Target, a DUF861 domain-containing protein from Aeromicrobium yanjiei: MWERGGAVMVETLSLSLNENVEWTGGDPVPAERVIDGEPLFSTIRTVEQGAVTAGFWRCTPGRFQASRTGSDEVFTVIRGAGRVIADGSDAVQLAPGVVVVIRSGWSGVWEIDETIEKAFIITASS

Starting binder, a nanobody: QVQLQESGGGLVQPGGSLRLSCAASGLTDSTKYMGWFRQAPGKEREFVAMISWKSGSTDYADSVKGRFTISRDNGKNTVYLQMDSLKPEDTAVYYCAASNDEFPGRLLVVEVHSWGQGTQVTVSS

The site is mostly strands, with a short helix and loops alongside. The nanobody's CDR3 lies across target aromatics such as W57 and F120 and reaches the stretch from S67 to S71, which includes the positively charged R68. CDR2 meets target E32 in the helix.

Numbering is sequential along each chain, with no antibody scheme. All structures and binding outcomes here are predicted by a model, not measured at the bench. Each mutant carries substitutions in the binder and is compared with the template, the best design so far.

## Positions 105 and 108

The first mutant changes G to D at position 105 and L to P at 108. G105 grazes target F41 and T43, while L108 rests against target T53 and F120.

It ranks lower, and the model cannot place it reliably. Losing both glycine's flexibility and leucine's hydrophobic reach may disturb how CDR3 settles.

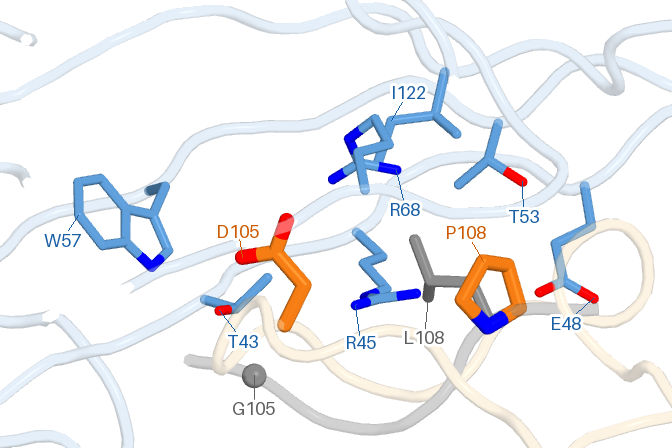
L108P and G105D near target T43, T53 and W57, with old side chains gray, new ones orange and target residues blue. Throughout, dashed lines are the polar contacts of just the one model drawn; the discussion ignores those that don't recur across predictions.

## Positions 103 and 111

Next come F to W at position 103 and E to R at 111. F103 sits among target W57, A66, W110 and K118, and E111 forms a salt bridge with target R68.

This pair also ranks lower, with no dependable pose. Arginine would face another positive charge, and tryptophan may crowd its neighbors.

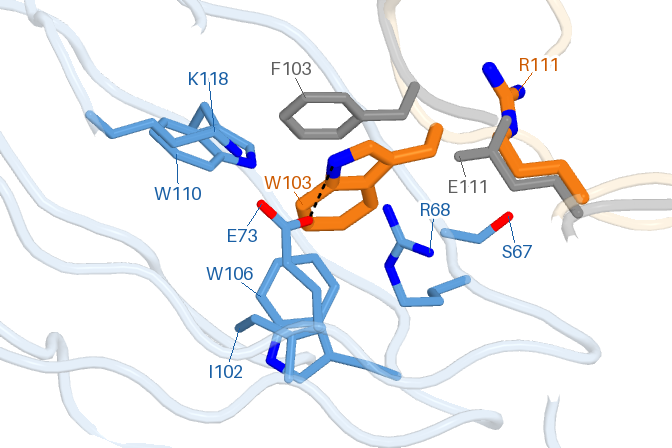
F103W and E111R with target R68, W110 and K118.

## Positions 55 and 111

S to R at position 55 replaces a hydrogen-bond partner of target E32, and E to Q at 111 neutralizes the partner of target R68.

The result ranks below the template and has no clear placement. Glutamine cannot keep the salt bridge, and arginine, though opposite in charge to E32, may be too long for serine's spot.

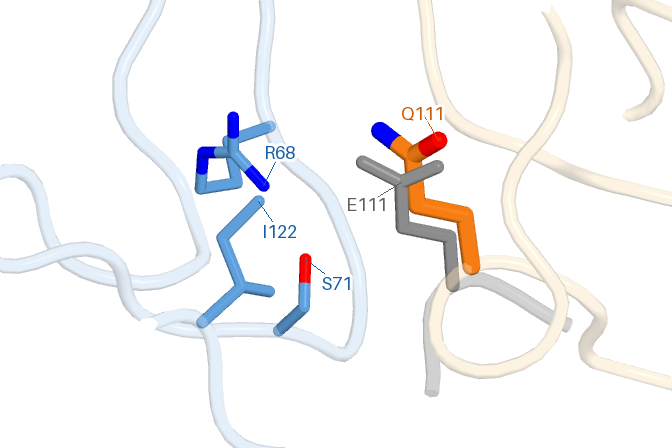
E111Q beside target R68, S71 and I122.

## Positions 54 and 101

Here we have K to Q at position 54 and D to Y at 101. K54 leans on target E32. D101 pairs with target R68 and hydrogen-bonds to S71 and the backbone of T69 and G70.

The mutant ranks lower, its position uncertain. A tyrosine ring probably fits this tight polar turn poorly, though losing the lysine could also contribute.

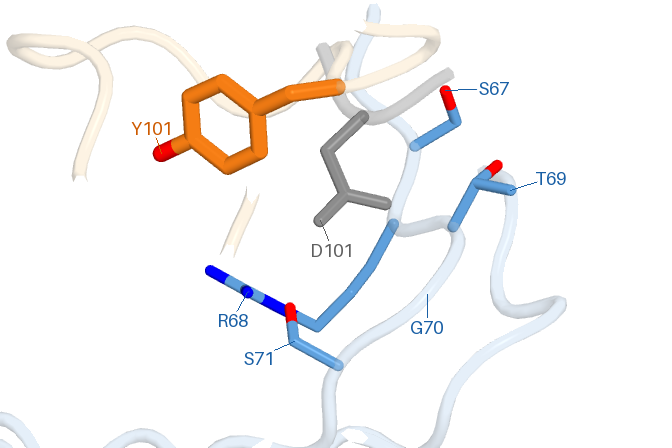
D101Y against the target stretch from S67 to S71.

## Positions 55 and 110

S to K at position 55 is combined with V to E at 110. The serine bonds to target E32, and the valine nestles against target A51, V52, T53 and I122.

Again the ranking is lower and the docking unresolved. Glutamate would bring charge onto a largely nonpolar patch, while lysine may overshoot E32.

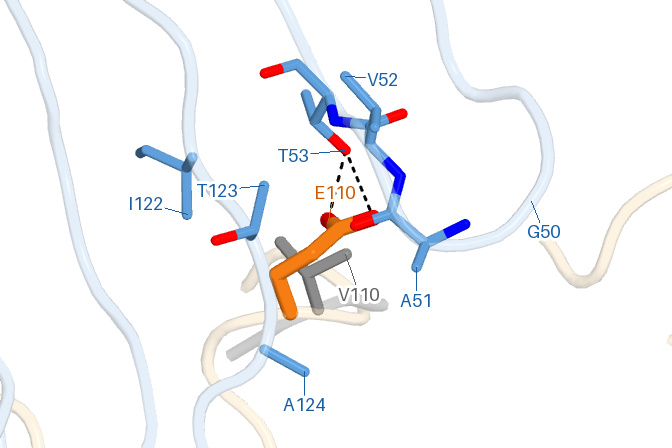
V110E near target A51, T53 and I122.

## Positions 101 and 104

The substitutions are D to T at position 101 and P to E at 104. D101 holds target R68 and the turn beyond it. P104 contacts target V29, F41, W57 and F64, with a backbone hydrogen bond to W57.

This mutant ranks higher and becomes the template. T101 gives up the salt bridge but stays against R68 and bonded to the T69 backbone. E104 still touches W57 and now pairs with both R68 and K118, which plausibly outweighs sitting near the target's acidic E73. Binder F103 also shifts, leaving W57 for target S67, E73 and I102.

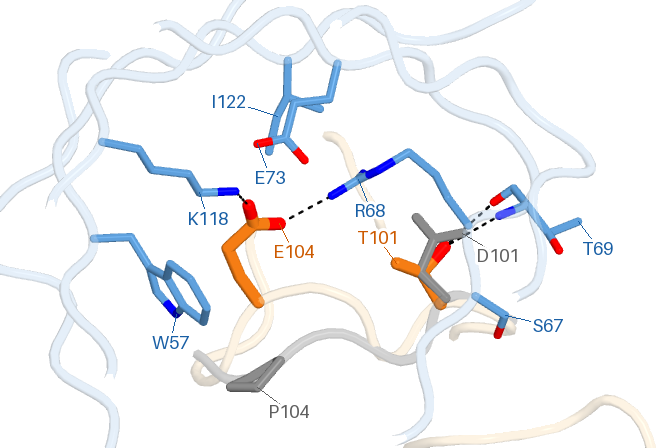
P104E and D101T with target W57, R68, T69 and K118.

## Positions 103 and 105

On that template, we have F to V at position 103 and G to P at 105. F103 is now surrounded by target residues including A66, R68, F75, I102 and W110, while G105 just brushes target F41.

The ranking is far lower, and no convincing complex emerges. Proline may forbid a backbone shape that glycine allows, but its effect cannot be separated from valine's.

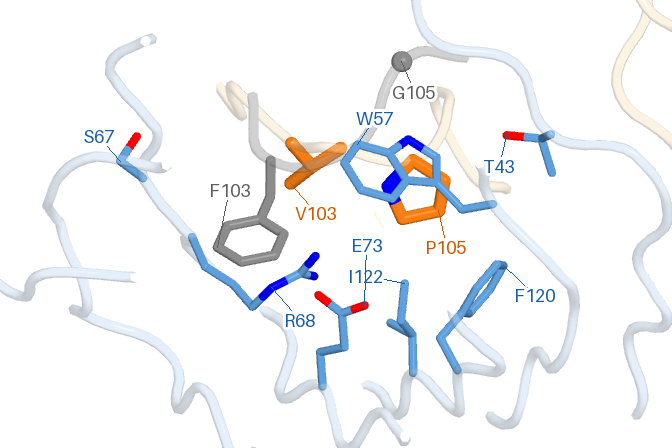
F103V and G105P near target W57, R68 and E73.

## Positions 103 and 106

F to Y at position 103 adds a hydroxyl to that same enclosed ring. R to L at 106 replaces a side chain that only skims target F41.

This one ranks far lower, without a trustworthy pose. The hydroxyl may be hard to accommodate, but the contacts do not really explain so large a drop.

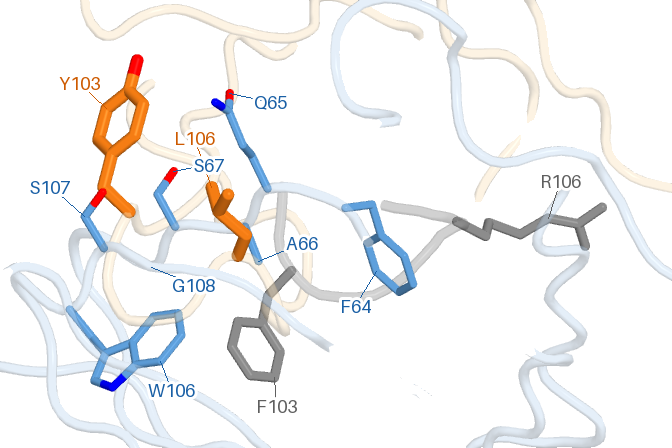
F103Y and R106L laid onto the earlier design's pose, with target F64, A66 and W106.

## Positions 33 and 55

Y to F at position 33, in CDR1, comes with S to L at 55. The tyrosine lightly touches target P30 and R33, and the serine sits against target E32 and hydrogen-bonds to it.

Far lower is where this mutant ranks, with its placement unsettled. Both substitutions remove a hydroxyl beside a charged helix, and leucine cannot supply serine's bond.

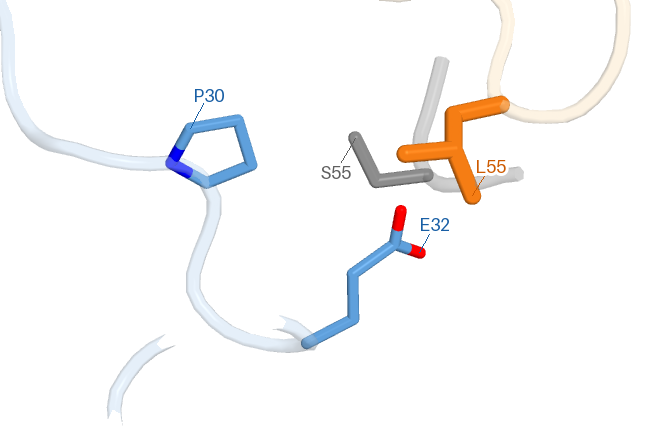
S55L beside target P30 and E32.

## Positions 100 and 113

This mutant has N to D at position 100 and H to N at 113. N100 lies against target T69, and H113 makes no consistent contact.

It ranks higher, and both substitutions carry forward. D100 keeps the same contact, while N113 adds a hydrogen bond to the T69 backbone. That bond is the likelier source of the gain, although the two are not tested apart.

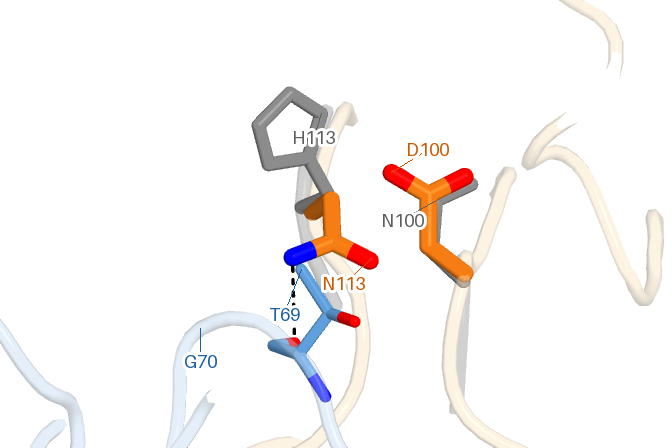
N100D and H113N next to target T69 and G70.

## Positions 108 and 111

L to D at position 108 is paired with E to F at 111. The leucine touches target F120, and the glutamate still pairs with target R68.

The mutant ranks far below the template and cannot be placed with confidence. Both substitutions look mismatched, offering a charge to an aromatic ring and a ring to an arginine that had an acidic partner.

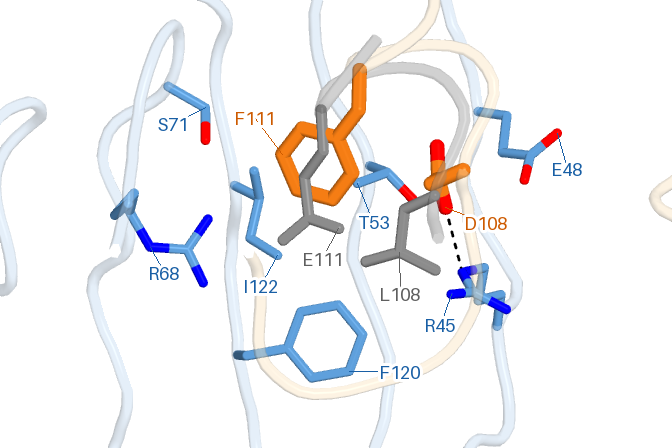
L108D and E111F with target R68, F120 and I122.

## Positions 101 and 104 again

Now it is T to Y at position 101 and E to Y at 104. T101 contacts target R68 and the T69 backbone, and E104 lies on target W57 while bridging R68 and K118.

The double tyrosine ranks far lower, with no reliable binding mode. The salt bridges from 104 cannot survive, and bulk at 101 is again a plausible problem.

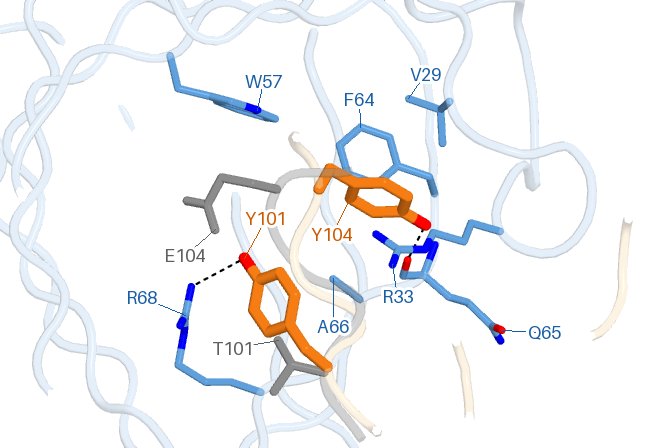
E104Y and T101Y near target R33, W57 and R68.

## Positions 105 and 106

G to A at position 105 accompanies R to E at 106. G105 has only glancing contact with target R33 and F41. In this template, R106 rests on F41 and forms a salt bridge with target D27.

These rank far lower, leaving the pose in doubt. Glutamate would repel D27, and even a methyl group at 105 may strain the loop.

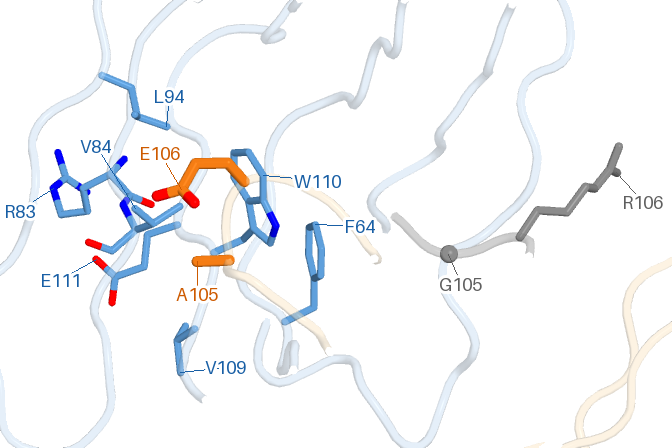
R106E and G105A laid onto the earlier design's pose, with target F64, R83 and W110.

## Positions 106 and 110

R to S at position 106 removes the side chain that meets target D27 and F41. V to L at 110 enlarges one that touches target T53, I122, T123 and A124.

Here too the ranking is far lower and the complex ill defined. Serine cannot replace the salt bridge, and leucine may be the wrong shape for valine's niche.

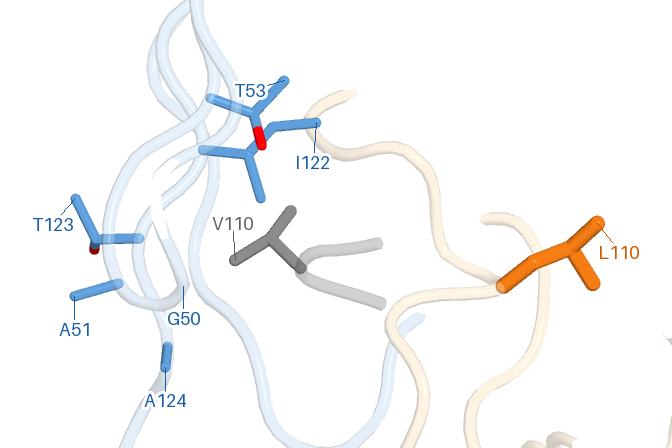
V110L laid onto the earlier design's pose, with target T53, I122 and A124.

## Positions 100 and 103

The substitutions here are D to R at position 100 and F to P at 103. D100 touches target T69. F103 contacts target A66 through R68, E73, I102, W106 and W110, and its backbone bonds to target R33.

The mutant ranks far higher and takes over as template. R100 stays against T69 and adds a backbone hydrogen bond to it. P103 keeps the R33 bond but gives up all the ring's packing. Binder Y33 gains a hydrogen bond to target R33, and binder E102 gains bonds to target S67, while E104 loses its packing against K118 and V110 its contact with T53.

Proline may set the loop in a shape that favors these bonds, as valine, tyrosine and tryptophan might not. Arginine could equally account for part of the gain.

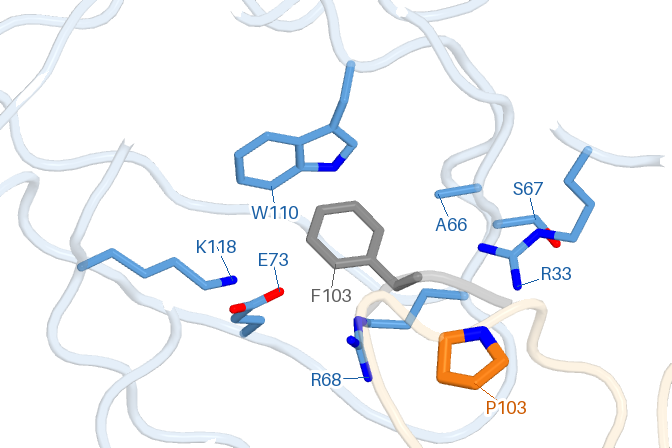
F103P among target R33, A66, S67 and R68.

## Positions 102 and 103

E to A at position 102 comes with P to A at 103. E102 lies against target R33, A66 and S67, bonding to S67 through both side chain and backbone. The backbones of both binder residues bond to R33.

This mutant ranks far lower and has no secure pose. Alanines could keep the backbone bonds in principle, so the likely losses are glutamate's side-chain contacts and proline's rigidity.

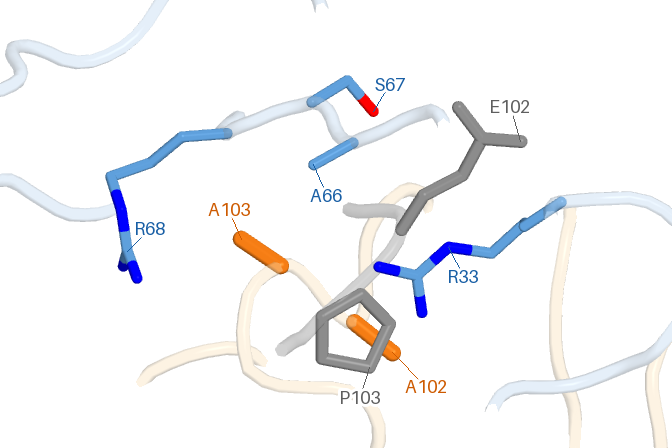
E102A and P103A with target R33, A66, S67 and R68.

## What the target wants

The best design overall is the template carrying R100, T101, P103, E104 and N113. It ranks far higher than the start, with a confidently predicted interface.

Final sequence: QVQLQESGGGLVQPGGSLRLSCAASGLTDSTKYMGWFRQAPGKEREFVAMISWKSGSTDYADSVKGRFTISRDNGKNTVYLQMDSLKPEDTAVYYCAASRTEPEGRLLVVEVNSWGQGTQVTVSS

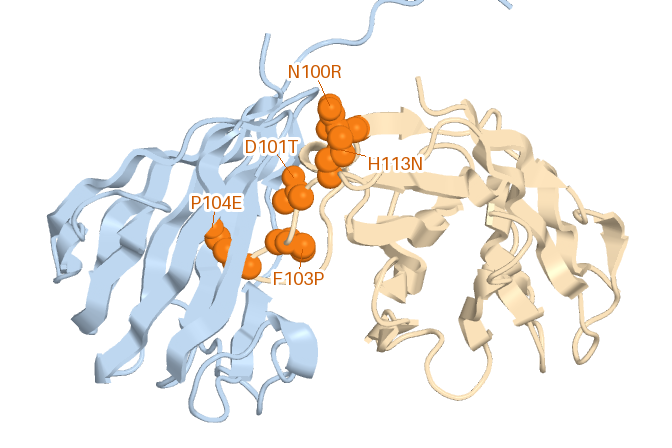
The whole final complex, with the target pale blue, the binder pale orange and side chains that differ from the start as orange spheres.

The predictions favor a CDR3 with glutamates at 104 and 111 around target R68, the former also reaching K118. Binder R100, a compact polar residue at 101 and N113 hold the target's T69 turn. E102 bonds to target S67, and proline is favored beside it at 103, at least alongside R100, even though phenylalanine makes more contact.

Further along, the model prefers glycine at binder 105, arginine at 106 facing target D27, leucine at 108 against F120 and valine at 110 against I122. Outside CDR3, binder serines 52, 55 and 57 bond to target E32, binder Y33 bonds to target R33, and framework K65 pairs with target D27.

The predictions argue against long side chains at 55, tyrosine at 101, acids at 108 or 110, and giving up the charges at 106 or 111. Since every substitution is tested with a partner, each of these preferences remains an inference.